A nanobody against the THUMP domain of a probable tRNA sulfurtransferase

The starting design was a nanobody whose three CDR loops lay against a helix and the following loop of its target, the THUMP domain of a probable tRNA sulfurtransferase from Macrococcus caseolyticus. All structures and changes in binding described here were computed, not measured.

The target sequence: EEIMKRISKVFGVHSVSPVVKVEKNIDQIKSSAVKLARDIDAPGVTFKVDAKRSDKGFPYDTFALQQELGGEILSNIEHLTVDVKNPDYKLLVEIRSDAAYLYSRV

The starting nanobody: QVQLVESGGGLVQAGGSLRLSCAASGFTAKIYKTAWYRQAPGKQRELVAAITLKGGTYYADFVKGRFTISRGNAKNTVYLQMNSLSVEDTAVYYCATDVFSLRTGFGMYWGQGTQVTVSS

A model of the two together, with the target as the first chain:
């Protein structure tokens, strides 16, 4: 819990998951996104993918990241559906110079 | 824009069967998940079954093996085969889809619903 509090202040206000650090590889990012989504999957729960990029050289822009991650989650996760206006959870991906960082929050 | 049309509802005796169809049409949209929901009067809408783009299927616990969701090979049509129907299955059945459009991103679309009535 202490580690989660410190990480949350760096990557977001109040994450509901540990921040996951992965290589800047779309397949690993997708796999991590699905794992996080399994933790919030429940009947009637909605989500949205938000993406941020400080590394402008990454070959997927924000829209492409949203499509790739949202599509992978929808294809592999039983209950979750998308609500881009009022999601129950946001799944965030931040592409930085050293790595990709993923977490979920309310 | 995706449009969903449900069909196959109607009146059936307890123990009987119905096959619901959900036909999706639309330009520039990719369907990732289609689900059937139902809503009886005075109750909350509840998930019945879902099928994903990759073919994964999911069923609510109350289905108890009686319903089967499937996808048509040649069309964007999803079916719900409902067997061993009981009065408790009486509801309006809705299909809903999660789609991605290159223009607007993700969205969820609902059909208008089809009535299923099971008589004793």
């Amino acid at each position: 819990e202490e580690i989660m509090k410190r990480i949350s202040k760096v990557f977001g206000v109040h994450s509901v998951s540990p921040v996951v650090k992965v290589e800047k590889n779309i397949d690993q990012i997708k796999s991590s996104a699905v794992k996080l989504a399994r933790d919030i999957d429940a009947p009637g729960v909605t989500f949205k993918v938000d993406a941020k990029r400080s590394d402008k050289g990454f070959p997927y822009d924000t829209f492409a990241l949203q499509q790739e991650l949202g599509g992978e989650i929808l294809s592999n996760i039983e209950h979750l559906t998308v609500d881009v206006k009022n999601p129950d959870y946001k799944l965030l991906v931040e592409i930085r110079s050293d790595a990709a960082y993923l977490y979920s929050r309310v | 824009q995706v449009q969903l049309v449900e069909s196959g509802g109607g009146l059936v005796q307890a123990g009987g069967s119905l096959r619901l169809s959900c036909a999706a049409s639309g330009f520039t949209a990719k369907i990732y998940k289609t689900a059937w929901y139902r809503q009886a009067p005075g109750k909350q809408r509840e998930l019945v079954a879902a099928i994903t783009l990759k073919g994964g299927t999911y069923y609510a616990d109350f289905v108890k093996g009686r319903f089967t969701i499937s996808r048509g090979n040649a069309k964007n049509t999803v079916y719900l085969q409902m067997n061993s129907l009981s009065v408790e299955d009486t509801a309006v059945y809705y299909c809903a889809t999660d789609v991605f459009s290159l223009r607007t991103g993700f969205g969820m679309y609902w059909g208008q619903g089809t009535q299923v009535t099971v008589s004793s």

Numbering runs sequentially along each chain, without an antibody scheme. Binder residues Y32, F100 and F106 covered the target helix between F63 and L74, while binder K33, T52 and D98 hydrogen-bonded to the target backbone. Each variant was built on the best design so far, the parent.

Engineered into the starting design, K54H/F106N was predicted to loosen binding. H54 lost the lysine's salt bridge to target E72. N106 gained a hydrogen bond to the backbone of target V82 but gave up packing against Q67, G70 and L74. Binder F100 shifted toward the vacated surface, apparently without making up for the losses.

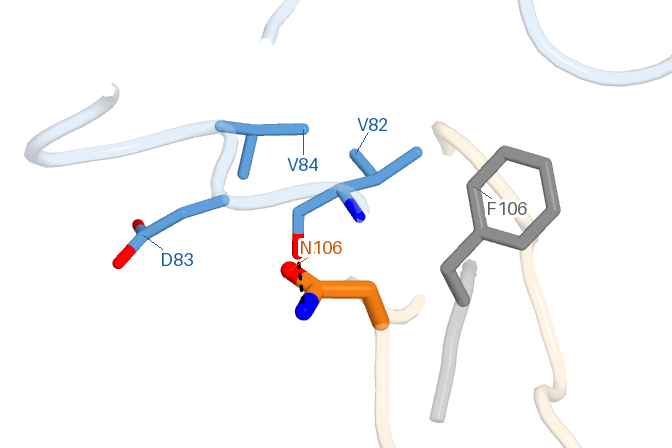
F106N near target V82, D83 and V84, with the old binder laid onto the new pose, the old side chain gray, the new orange and target residues blue. In every panel, a dashed line is a polar contact in that particular model; the text follows the consensus of the predictions, so the two can differ.

In the presence of F100W/L102G, predicted binding was enhanced, and this variant became the parent. W100 kept its hold on target F63 and Q67, reached Q66 and hydrogen-bonded to Q67. Position 102 only grazed the target either way, so the larger ring with its hydrogen-bond donor seemed the likelier contributor.

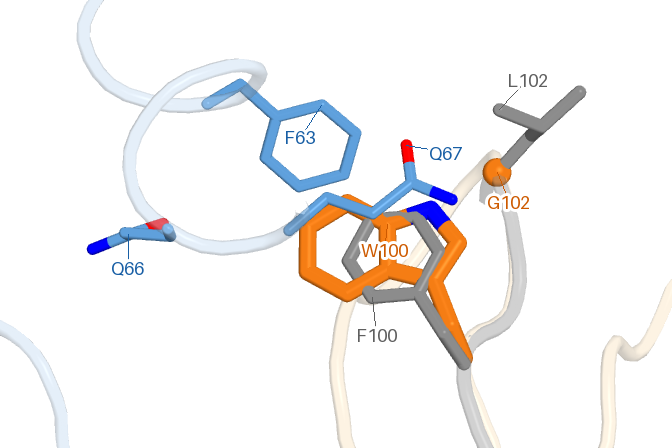
F100W/L102G beside target F63, Q66 and Q67.

For Y32L/K54S, binding was expected to fall sharply. Y32 had hydrogen-bonded to target Q67 and rested on G71 and L74, while K54 had paired with target E72. The variant could not be placed reliably, so blaming the missing ring, hydroxyl or charge remained an inference.

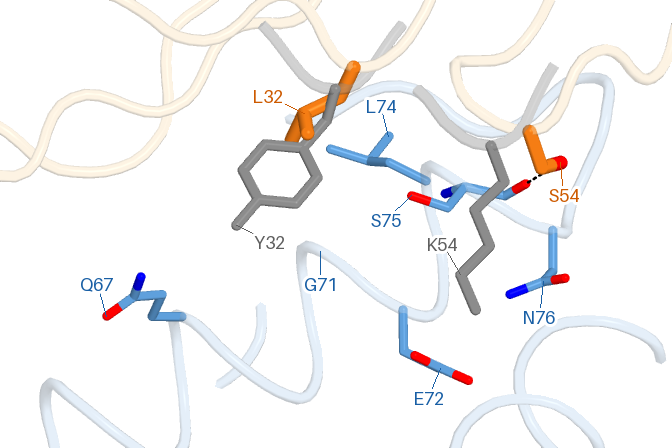
Y32L/K54S with target Q67, G71, E72 and L74.

The predicted consequence of Y32Q/K33V was greatly weakened binding, with no dependable pose. Besides removing the tyrosine, it removed a lysine that had hydrogen-bonded to the backbone of target I77, E78 and L80. Valine offered neither the reach nor the amino group for that job.

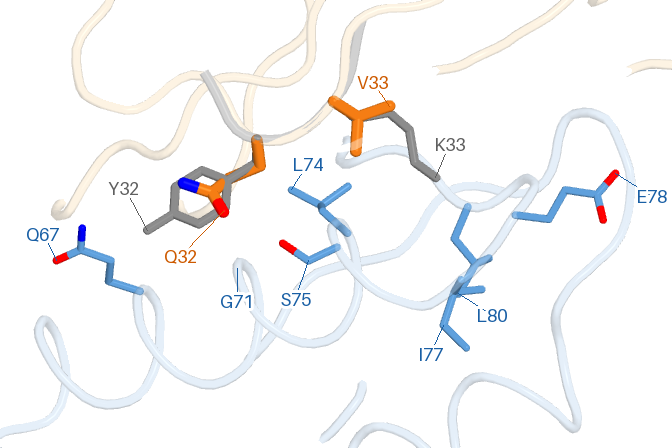
Y32Q/K33V laid onto the parent's pose, near target Q67, L74, I77, E78 and L80.

Introduced into the parent, K33N/G102Y was predicted to loosen binding severely and gave no trustworthy complex. Asparagine, though polar, was probably too short to replace K33 against the target loop. A bulky tyrosine where glycine had skimmed target F63 may also have hurt.

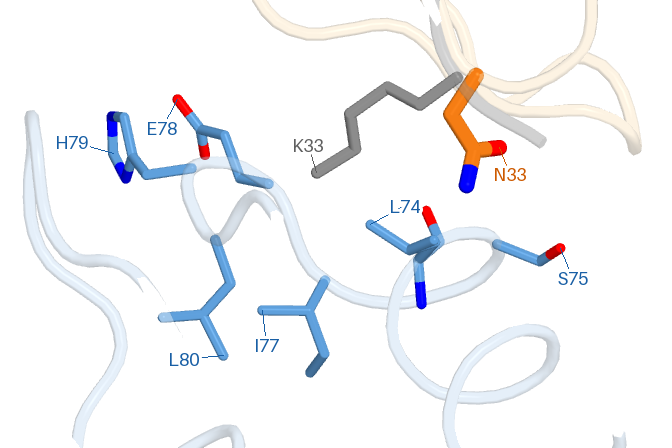
K33N laid onto the parent's pose, near target L74, I77, E78 and L80.

With D98F/W100S present, modelled binding was greatly diminished, and the pose was uncertain. D98 had touched target L74 and T81 and hydrogen-bonded to the V82 backbone, a bond no phenyl ring could form. Serine, meanwhile, could hardly cover target F63, Q66 and Q67 as tryptophan had.

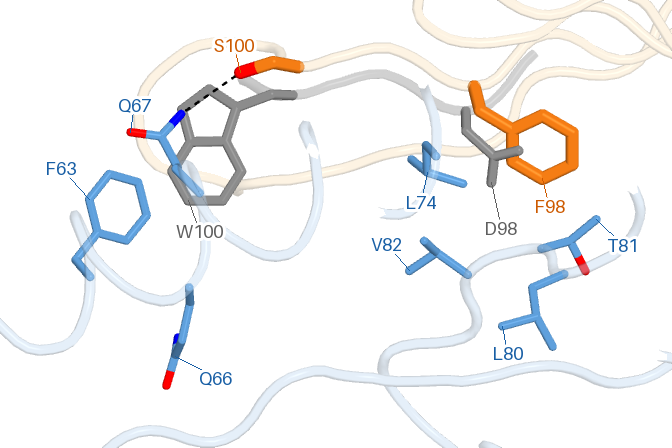
D98F/W100S with target F63, Q66, Q67, T81 and V82.

For Y58N/Y59E, the model expected binding to fall. Y58 had lain against target I77 and E78 and bonded to the N76 backbone, whereas N58 engaged only target E78, albeit with a hydrogen bond. E59 made no lasting contact. Reduced packing, or a new negative charge near that target glutamate, could have been responsible.

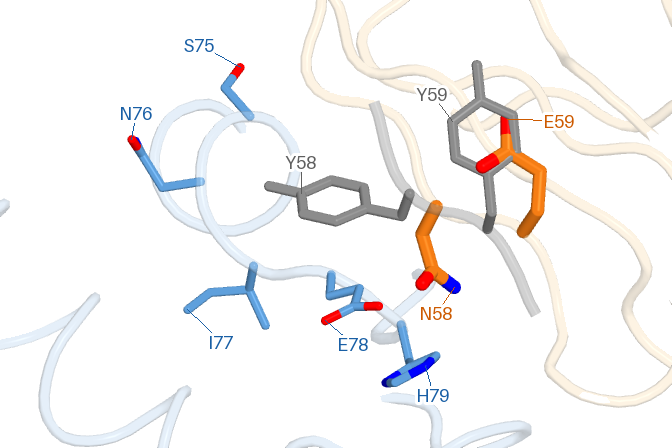
Y58N/Y59E beside target N76, I77 and E78.

The computed result of K54N/Y58F was strengthened binding, and both mutations were carried forward. F58 lost the tyrosine's hydrogen bond but lay against target N76, I77 and E78, while N54 gave up the salt bridge to target E72. Both polar interactions thus seemed dispensable, although the contacts did not clearly explain the gain.

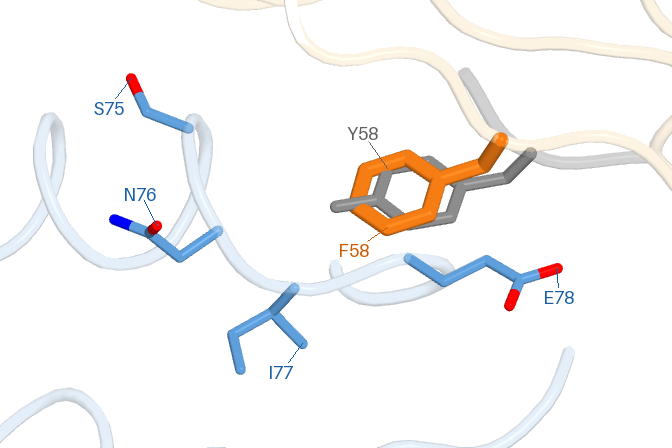
Y58F beside target N76, I77 and E78.

Built into that parent, G56R/F106W was predicted to tighten binding, and the variant took its place. Where glycine had made no steady contact, R56 hydrogen-bonded to the side chain and backbone of target N76, despite the like charge of target R38 nearby. Binder F58 lost its contact with that asparagine. W106 kept the packing on target Q67, G70, L74 and V82, added G71 and bonded to the Q66 backbone. The target's glycines plausibly left room for a broad ring against the helix, but either mutation could have supplied the gain.

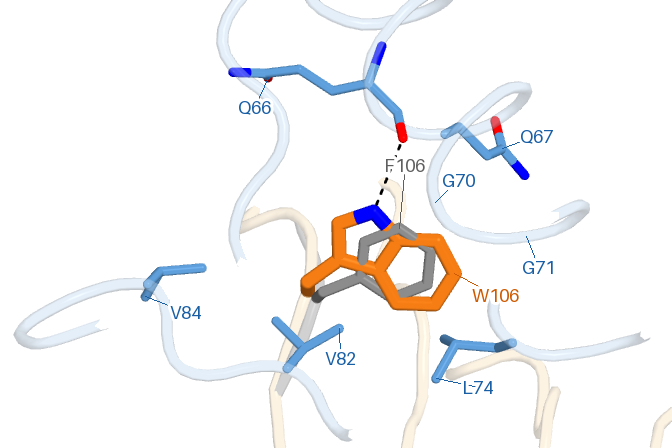
F106W with target Q66, Q67, G70, G71, L74 and V82.

In the presence of N54Y/T104V, predicted binding appeared essentially unaffected, and the parent was kept. Before and after, position 54 only brushed target S75 and position 104 target F63, suggesting that both lay at the rim of the interface.

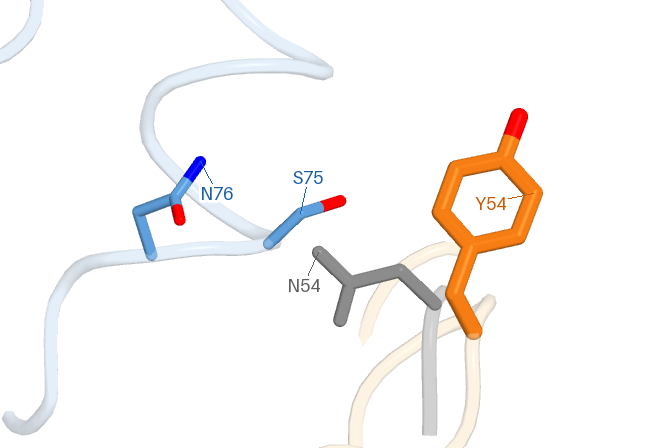
N54Y near target S75 and N76.

For T52L/W106I, binding was expected to drop steeply, and no convincing pose emerged. Leucine lacked the hydroxyl with which T52 could bond to the backbone of target S75. Isoleucine had neither the flat face nor the ring donor that tryptophan had presented to the target helix. Either loss might have been enough.

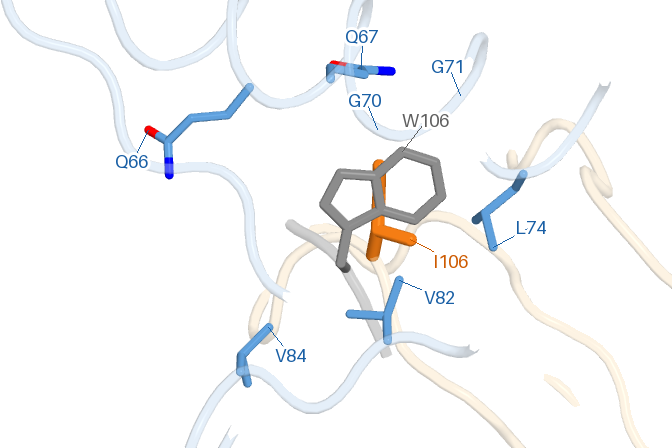
W106I with target Q66, G70, G71, L74 and V82.

The modelled consequence of Y32I/Y59I was weakened binding. I32 still touched target L74 but lost G71 and the bond to Q67, and binder K33 and T52 lost their bonds to target L80 and S75, respectively. Position 59 stayed marginal, which suggested that Y32 had helped to seat the surrounding interface.

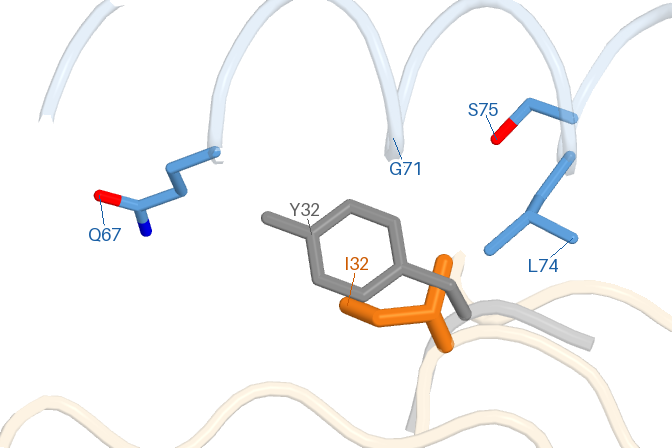
Y32I beside target Q67, G71, L74 and S75.

Added to the parent, S101A/T104I was predicted to preserve binding and was not adopted. Both original residues had only grazed target F63. I104 still did and A101 made no persistent contact, so little seemed at stake.

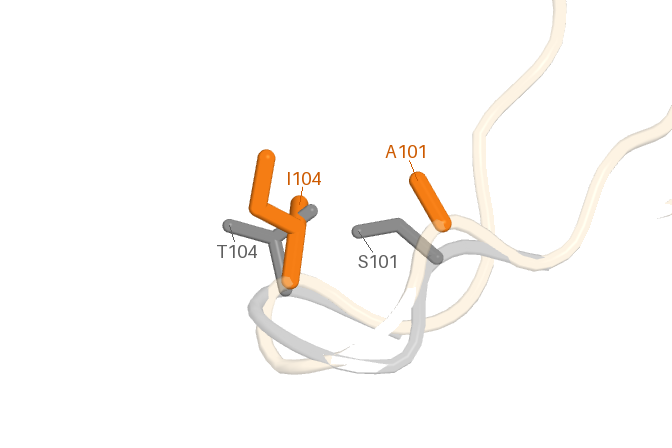
S101A/T104I, with no target residue close enough to be drawn.

With R56N/W106S in place, computed binding was much diminished. N56 still hydrogen-bonded to target N76 and gained the S75 backbone, but S106 left the helix and merely skimmed target V82 and V84. Binder W100 shifted from target F63 toward K48 and V49, and both it and binder Y32 lost their bonds to target Q67. The large ring at 106 may therefore have organized its neighbours.

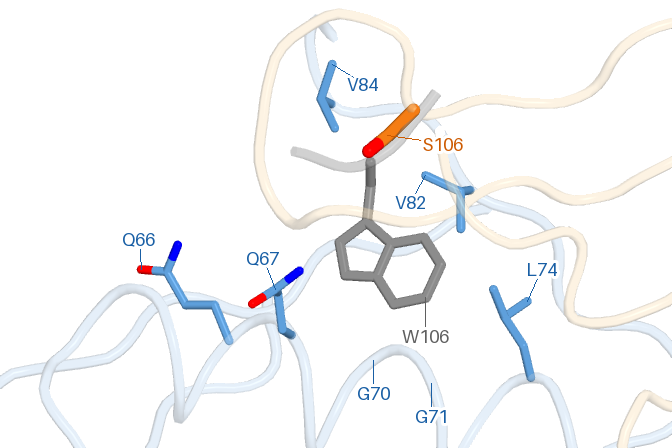
W106S with target Q67, G70, L74, V82 and V84.

For V99T/M108R, the model expected binding to hold, and the parent stayed. Position 99 had no stable target contact in either form, and R108 leaned on target T81 as methionine had, presumably through its similarly long, flexible chain.

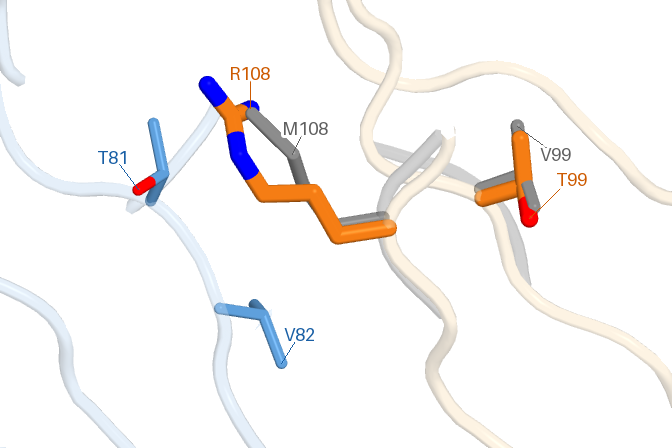
V99T/M108R near target T81 and V82.

The predicted effect of F58M/W100S was far weaker binding. M58 retained the contacts with target I77 and E78. S100 kept a hydrogen bond to target Q67 but lost its packing on F63, Q66 and Q67, and binder Y32 and W106 lost their hydrogen bonds to the helix. This pointed to the tryptophan's bulk as important, though M58 could have contributed.

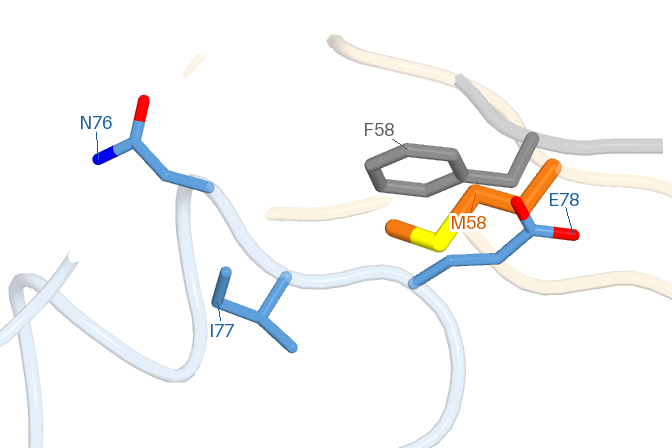
F58M beside target N76, I77 and E78.

Engineered into the parent, L53I/M108R was predicted to leave binding about the same and was not retained. Position 53 still only brushed target S75, and arginine again stood in for methionine on target T81. Binder L47 lost its contact with target E78 at no evident cost.

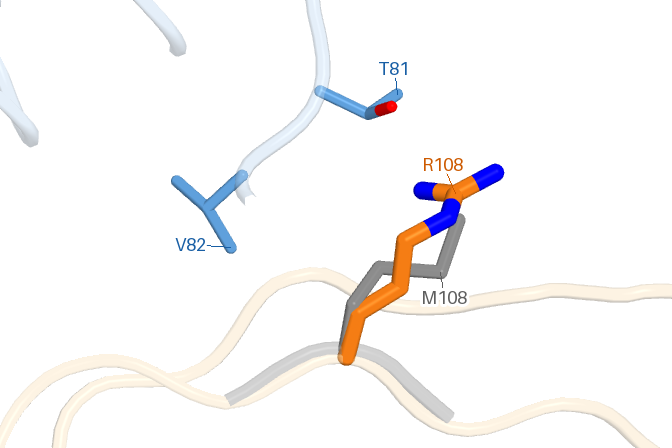
M108R near target T81 and V82.

The best design overall carried K54N/G56R/Y58F/F100W/L102G/F106W. It was predicted to bind far better than the start, with a confidently modelled interface.

Its sequence: QVQLVESGGGLVQAGGSLRLSCAASGFTAKIYKTAWYRQAPGKQRELVAAITLNGRTFYADFVKGRFTISRGNAKNTVYLQMNSLSVEDTAVYYCATDVWSGRTGWGMYWGQGTQVTVSS

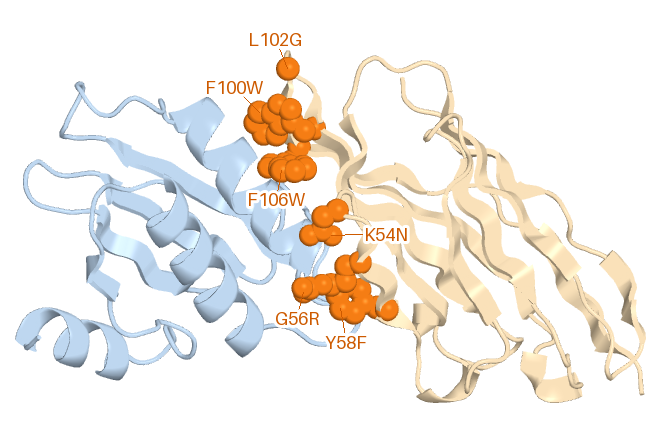
The whole final complex, with the target pale blue, the binder pale orange and side chains that differ from the start as orange spheres.

Taken together, the predictions favored broad aromatic side chains along the target helix: binder W100 over target F63, Q66 and Q67, binder W106 over target G70, G71 and L74, and binder Y32 alongside. Toward the helix end and the following loop, they favored keeping binder K33, T52 and D98 as partners for the target backbone, with R56 reaching target N76 and F58 resting on target I77 and E78. Because mutations came in pairs, these individual roles remained inferences.

Binder positions 53, 54, 99, 101 and 104 tolerated change, and 108 accepted either long side chain tried. What the predictions disfavored was replacing the interface rings with smaller or non-aromatic side chains, shortening K33, or putting hydrophobic residues where a polar group had bonded to the target backbone.